The target is a DUF1488 domain-containing protein from Bosea.

Target sequence: MRLAMAFVFDAHTAPDLANWRQGVRFCMVDGTRRATCLIGTSTLRELGPDELESDKQCLAQFYLHCGVIASAAARLLGAGVSEGNSIVQVMLANLL

Starting binder sequence: SSLANLLEALGAIVGLQAQAAEVGVKIDELDIRLFLKQYNLSEKDKELIVKAVKDKKAFDEVEKLVKKSGDKELIAEFAEIKKKREAQ

Co-folded model of the target and the binder:
């Protein structure tokens, strides 16, 4: 059967904004486990030239780069970054 | 099953597109392909998903495959995907 599974984006749980627009929270799943990830607003701002002054702008920036963000989150989770159930932070260095 | 994996990935993309549309974003093909790397899919299935996302004819071909399978759970899953796609 499956001996290892990669984490994939959980499309059944909509991303949402963390308190005070710290960033966008999203979930990754691997069939049996769920991981909560966060990409900070400062990191999202680095991905483009636009101001991120509203909830809609922050979410839009997340979706505009969702493939690369999800790929980075999967790599972090595959490397065991979230030892335990803590929130996995996707940093600019993980996107580069 | 490979059809189940295909529907899981397709459903994830359609759901993500619906969410992105609410904030005025259209997810491009490169991001779809990066997204699909995380799923256990053949290259043929990845291409079918990319086409089905953009092209109604290809989406209808996936529907035919699902109905031909006779699998009640996959048929129900596809119906939800179709509903989300049409709501956009």
């Amino acid at each position: 059967m499956r001996l290892a599974m990669a984490f994939v984006f959980d499309a059944h749980t909509a991303p949402d904004l963390a308190n005070w627009r710290q960033g966008v929270r999203f979930c990754m799943v691997d069939g049996t486990r769920r991981a909560t990830c966060l990409i900070g607003t400062s990191t999202l701002r680095e991905l483009g030239p636009d101001e991120l002054e509203s909830d809609k702008q922050c979410l839009a920036q997340f979706y505009l780069h969702c493939g690369v963000i999800a790929s980075a989150a999967a790599r972090l989770l595959g490397a065991g970054v979230s030892e335990g159930n803590s929130i996995v932070q996707v940093m600019l260095a993980n996107l580069l | 099953s490979s059809l189940a994996n295909l529907l899981e990935a397709l459903g994830a993309i359609v759901g993500l597109q619906a969410q992105a549309a609410e904030v005025g974003v259209k997810i491009d093909e490169l991001d779809i392909r990066l997204f699909l790397k995380q799923y256990n899919l053949s290259e043929k299935d990845k291409e079918l998903i990319v086409k089905a996302v953009k092209d109604k004819k290809a989406f209808d071909e996936v529907e035919k495959l699902v109905k031909k399978s006779g699998d009640k759970e996959l048929i129900a899953e596809f119906a939800e995907i179709k509903k989300k796609r049409e709501a956009q």

Every structure and every effect on binding described here is computed, not measured.

The first round swaps the binder's alanine 20 to leucine and glutamine 38 to histidine. Ala20, in the first helix, rests against the target's Tyr63, while Gln38, in the second, touches the target's Val8 and Ala74. The predicted interaction suffers badly. The variant finds no reliable position on the target, so its contacts cannot be read. Leucine may crowd Tyr63, but either swap could be responsible.

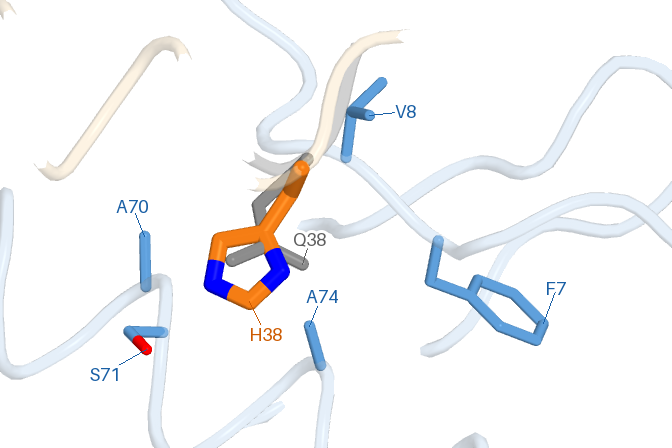
Glutamine 38 to histidine, laid onto the earlier design's pose near the target's Val8 and Ala74, with the old side chain gray, the new one orange and target residues blue. Dashes in these pictures mark polar contacts in a single prediction; only those that persist from model to model count as bonds in the text.

Round two swaps alanine 12 to valine and alanine 20 to tryptophan. Ala12 only grazes the target's Ala11, and Ala20 lies against Tyr63. With both introduced, predicted affinity falls. Val12 meets Ala11 and Trp20 meets Tyr63, but the binder shifts: its Leu16 and Val25 lose Tyr63, and its Gln19 loses the target's Ala14. The bulky ring may displace its neighbours, though the swaps are not separated.

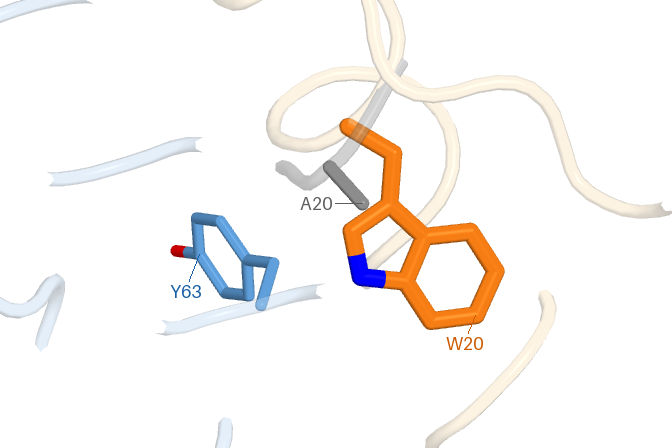
Alanine 20 to tryptophan, with the target's Tyr63.

Round three swaps alanine 20 to glutamine alone, again at the contact with Tyr63. The modelled interaction loses a great deal of strength against the best design so far, and no dependable binding arrangement emerges. All three replacements tried here are larger than alanine, which suggests that a small side chain lets the helix sit close to Tyr63. Size is not the whole story, since the tryptophan variant suffers least.

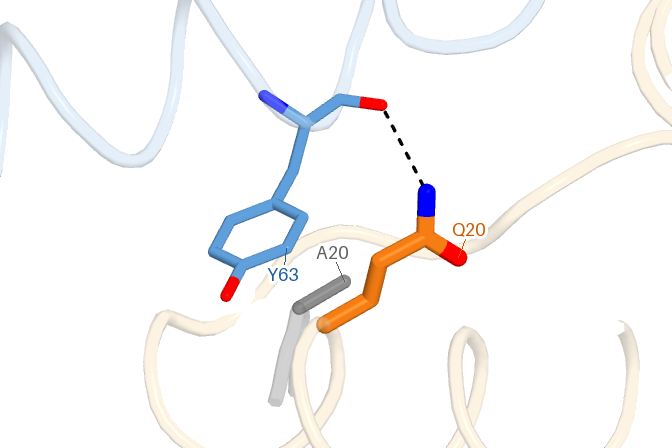
Alanine 20 to glutamine, with the target's Tyr63.

Round four swaps leucine 34 to serine and phenylalanine 35 to glutamine, both in the second helix. Leu34 covers the target's Gly67, and Phe35 touches its Phe9 and Ala70. This binder should bind far less avidly than the best design so far. Both new residues touch Gly67, while the binder's Ile27 moves from the target's Cys66 to Tyr63 and Gln38 loses Ala74. Removing two hydrophobic side chains together probably costs buried surface, but their shares are unknown.

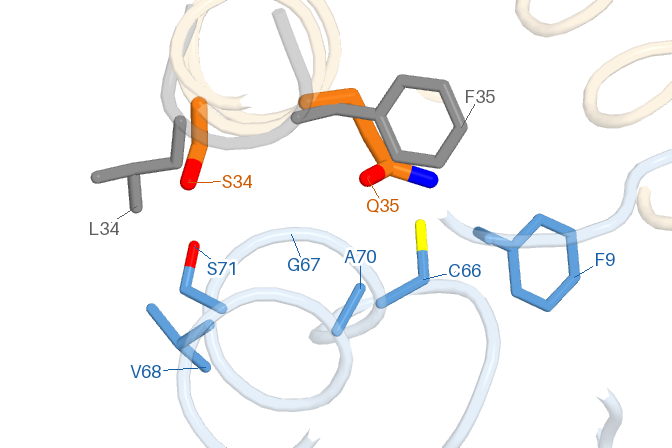
Leucine 34 to serine and phenylalanine 35 to glutamine, with the target's Phe9, Gly67 and Ala70.

Round five swaps glutamate 22 to arginine, where the first helix brushes the target's Lys56. The prediction is no gain, no loss. Arg22 makes no lasting contact with the target. Since reversing the charge matters so little, the glutamate probably draws little benefit from that lysine.

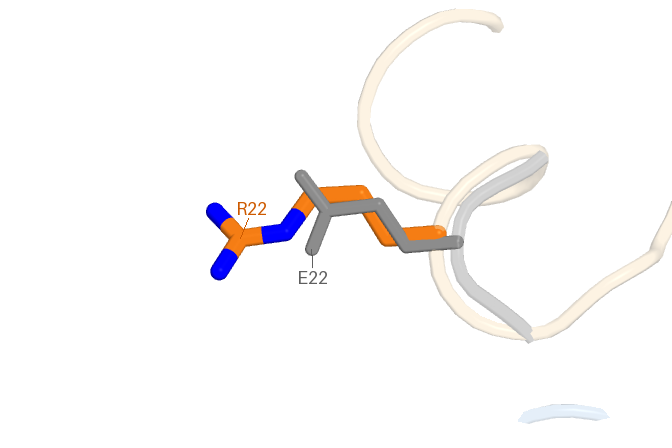
Glutamate 22 to arginine, with no target residue close enough to draw.

Round six swaps aspartate 28 to proline. Asp28 sits in the loop between the first two helices and has no regular partner on the target. The predicted interaction benefits, and this variant becomes the best design so far. Pro28 settles against the target's Leu64, although Val25 loses Tyr63 and Gln38 loses Ala74. Proline's nonpolar ring suits a leucine neighbour, and its restricted backbone may also steady the loop.

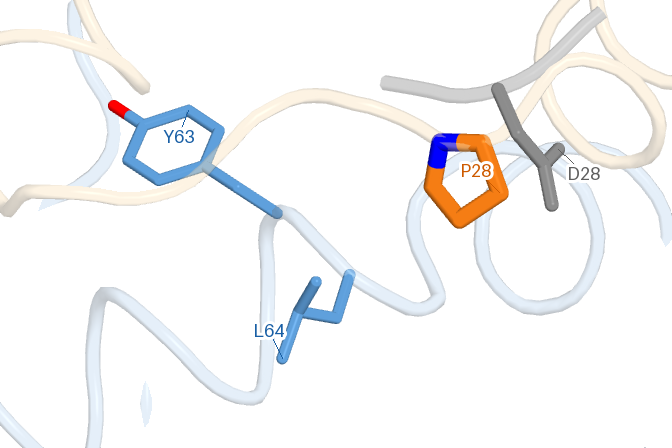
Aspartate 28 to proline, with the target's Tyr63 and Leu64.

Round seven, built on the Pro28 design, swaps glutamate 77 to alanine in the fifth helix, where the glutamate does not engage the target. Computed affinity holds steady. Ala77 stays clear of the target too, which probably explains the indifference, and the swap is left behind.

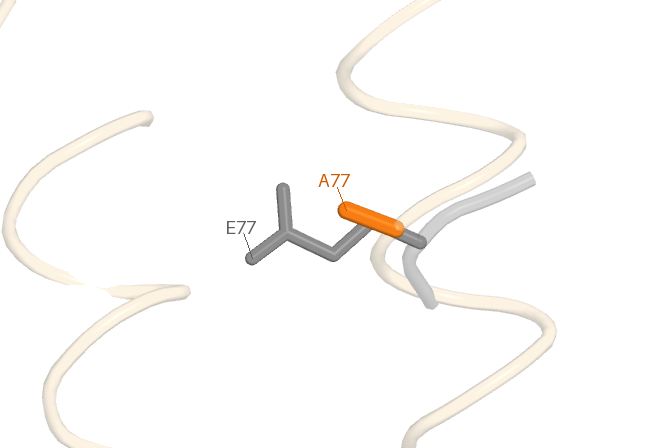
Glutamate 77 to alanine, with no target residue in drawing range.

Round eight swaps valine 53 to alanine, a third-helix position with no consistent target contact. The modelled interaction keeps about the strength of the best design so far. Ala53 is likewise out of contact. The binder's Val25 regains Tyr63, evidently to little effect, and Val53 stays.

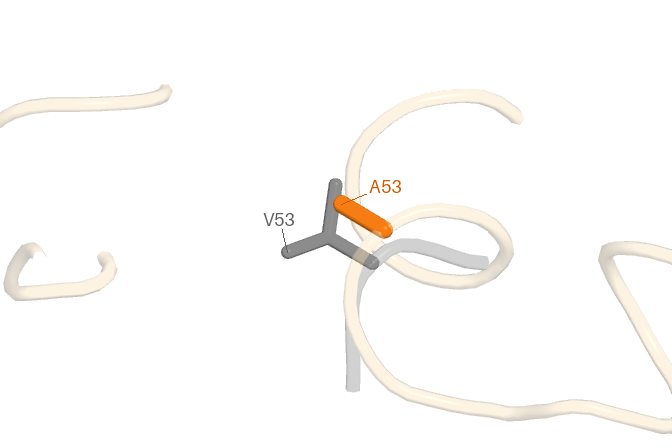
Valine 53 to alanine, with no target residue near enough to show.

Round nine swaps glycine 15 to leucine in the first helix, where the glycine makes no stable contact. This binder should bind more avidly than the best design so far, and it takes that place. Leu15 reaches Ala11 and His12 in a target loop, and the binder's Gln19 recovers a hydrogen bond to the Ala11 backbone. The added surface may help in this design, as may leucine's greater tendency to form a helix.

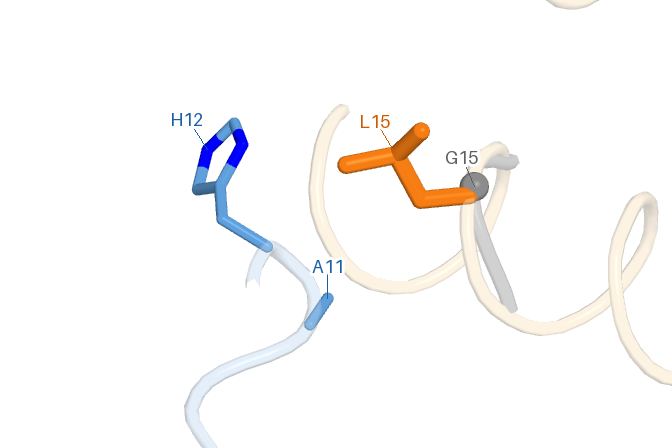
Glycine 15 to leucine, with the target's Ala11 and His12.

Round ten swaps glutamine 19 to arginine and phenylalanine 35 to asparagine. Gln19 hydrogen-bonds to the target's Ala11 backbone and to Tyr63, and lies along Ala14 and Tyr63; Phe35 touches Phe9. The variant is a keeper, predicted to bind better, and both swaps join Leu15 and Pro28. Arg19 retains its predecessor's contacts except the hydrogen bond to Tyr63, while Asn35 only skims Phe9, Cys66, Gly67 and Ala70. The binder's Asp31 gains a hydrogen bond to the Cys66 backbone, and Gln38 loses a contact with Ala70.

Arginine's long chain suits lying beside an aromatic ring, and a smaller residue 35 might let the second helix settle closer, but neither swap can be credited alone. Phe35 is dispensable here, which makes the loss of Leu34 a suspect in round four.

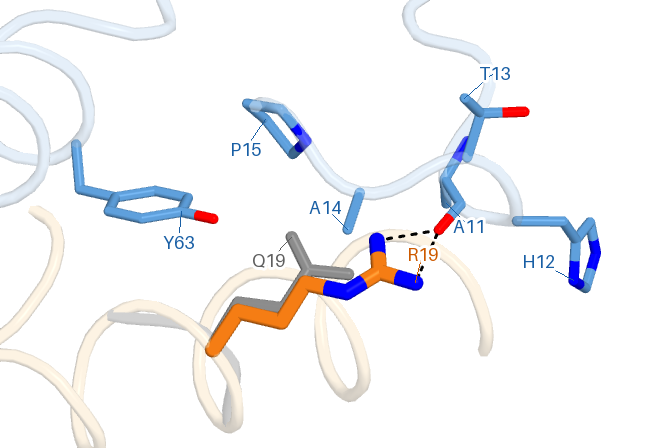
Glutamine 19 to arginine, with the target's Ala11, Ala14 and Tyr63.

Round eleven swaps leucine 16 to isoleucine, at a first-helix contact with the target's Phe9. The predicted interaction is essentially unaffected. Ile16 touches Ala11 and Tyr63 as well as Phe9, but the two equally sized hydrophobic side chains seem to serve equally well. Leu16 remains.

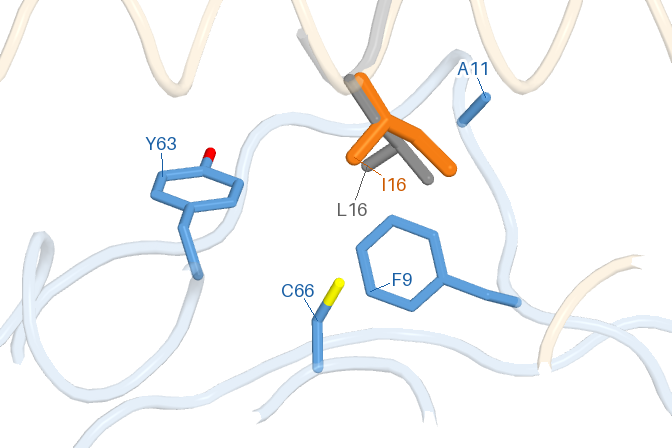
Leucine 16 to isoleucine, with the target's Phe9, Ala11 and Tyr63.

Round twelve swaps valine 25 to phenylalanine. Val25, in the loop after the first helix, nestles against the target's Ala60 and Leu64. With phenylalanine introduced, predicted affinity falls sharply. The binder can no longer be placed with confidence, probably because a space that fits valine against the target's helix cannot hold an aromatic ring.

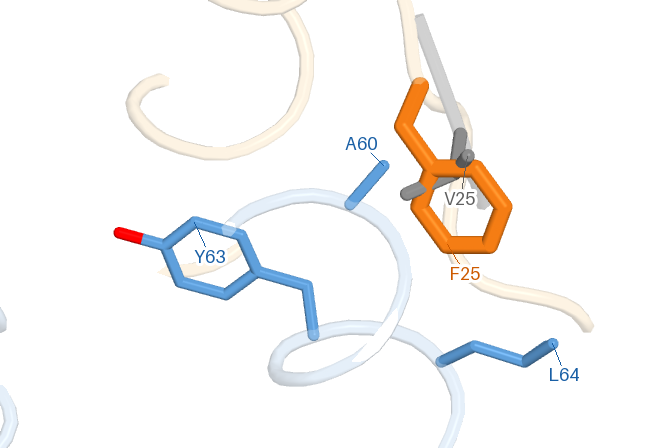
Valine 25 to phenylalanine, with the target's Ala60, Tyr63 and Leu64.

Round thirteen swaps aspartate 31 to asparagine. Asp31, in the second helix, touches the target's His65 and Gly67 and hydrogen-bonds to the backbone of Cys66, Gly67 and Val68. The modelled interaction keeps roughly the strength of the best design so far. Asn31 trades the Cys66 bond for one to the Leu64 backbone and preserves the rest. A short hydrogen-bonding side chain appears to matter more than negative charge. Asp31 is retained.

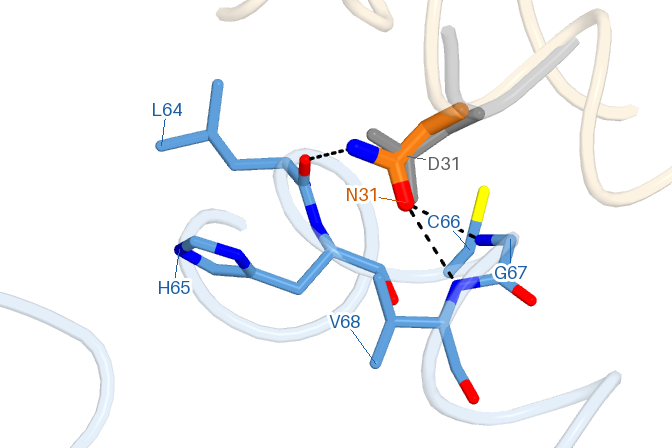
Aspartate 31 to asparagine, with the target's Leu64, His65, Cys66, Gly67 and Val68.

Round fourteen swaps leucine 15 to phenylalanine, where leucine leans on the target's Ala11 and His12. This binder should bind about as avidly as the best design so far. Phe15 touches the same residues, and the binder's Leu16 picks up Tyr63. The position seems to have room for a ring without rewarding it, so leucine stays.

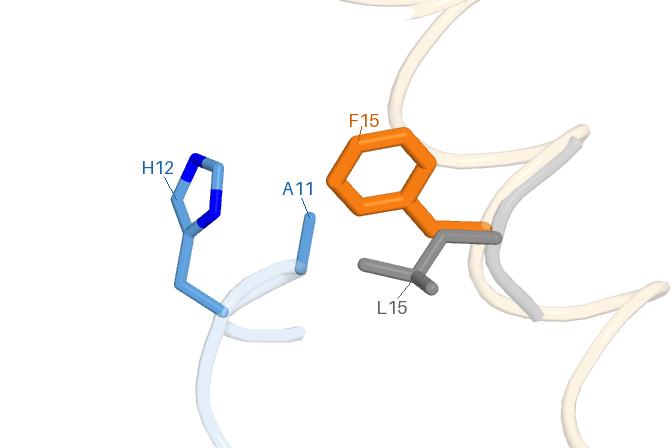
Leucine 15 to phenylalanine, with the target's Ala11 and His12.

Round fifteen swaps glutamate 8 to tryptophan in the first helix, where Glu8 forms a salt bridge with the target's Arg2. Again the prediction is no gain, no loss. Trp8 spreads across the target's Arg2, Leu3, Ala4 and Val8, while the binder's Gln38 touches Ala6 and makes backbone-to-backbone hydrogen bonds with Met5 and Ala6. These contacts may merely offset the lost salt bridge, or this possibly flexible end of the target may contribute little. Glu8 is kept.

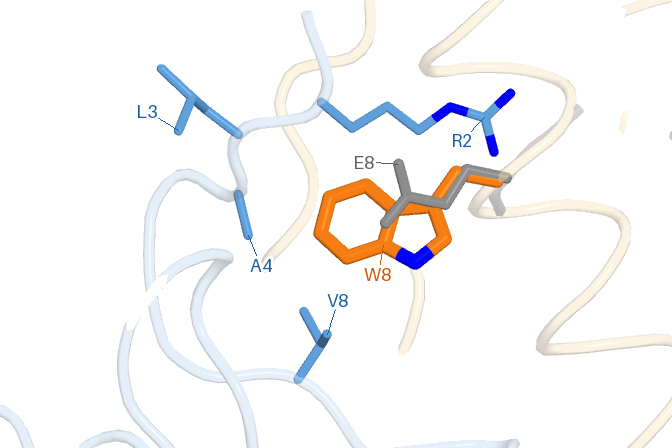
Glutamate 8 to tryptophan, with the target's Arg2, Leu3, Ala4 and Val8.

Round sixteen swaps leucine 15 to glycine, restoring the starting residue where leucine touches the target's Ala11 and His12. The predicted interaction is about unchanged. Gly15 gives up those contacts, while the binder's Leu16 and Val25 both gain Tyr63. They may compensate, or the swaps from round ten may have made leucine less important. The benefit seen in round nine therefore looks dependent on context, though Leu15 remains in place.

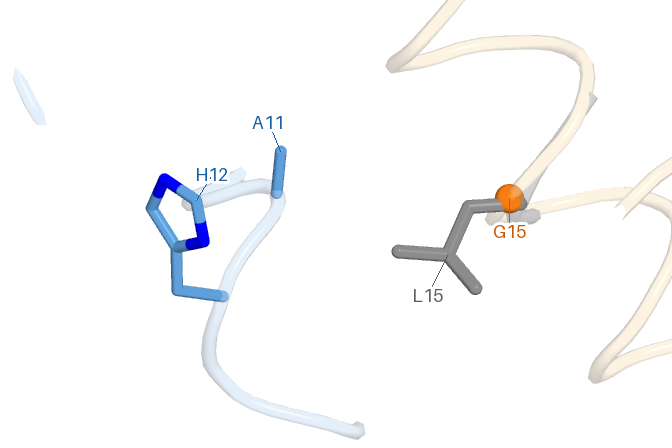
Leucine 15 to glycine, with the target's Ala11 and His12.

The best design overall comes from round ten and carries glycine 15 to leucine, glutamine 19 to arginine, aspartate 28 to proline and phenylalanine 35 to asparagine. It is predicted to bind far better than the start, with a confidently modelled interface.

Final binder sequence: SSLANLLEALGAIVLLQARAAEVGVKIPELDIRLNLKQYNLSEKDKELIVKAVKDKKAFDEVEKLVKKSGDKELIAEFAEIKKKREAQ

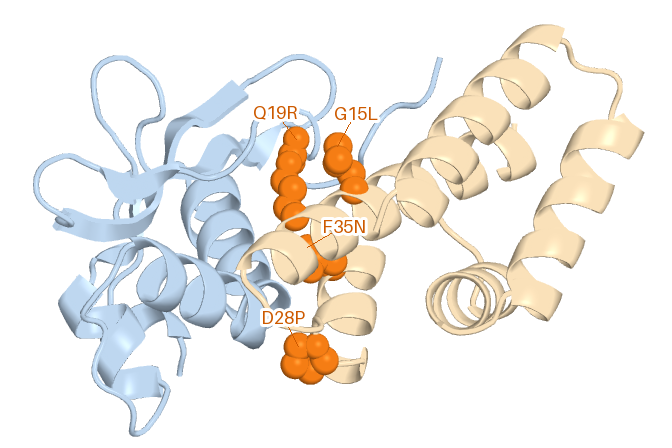
The whole final complex, with the target pale blue, the binder pale orange and the side chains that differ from the start as orange spheres.

The predictions favor a close, compact fit along the target's helical stretch from Lys56 to Val68. On the binder, that means a small residue at 20 facing Tyr63, valine at 25 against Ala60 and Leu64, and proline at 28 beside Leu64. Val23 and Ile27 add nonpolar contacts, though neither is varied. Position 31 can use aspartate or asparagine to bond with the target's backbone around Gly67, and Leu34 next to it is probably worth keeping.

Toward the target's loop from Phe9 to Ala14, the predictions favor leucine or isoleucine at binder position 16 and a long hydrogen-bond donor at 19, with arginine supported only together with Asn35. Position 15 benefits from leucine in one setting but is otherwise permissive, and the swaps at 8, 22, 53 and 77 offer nothing. The changes to avoid are larger side chains at 20, an aromatic ring at 25, and making both 34 and 35 polar at once.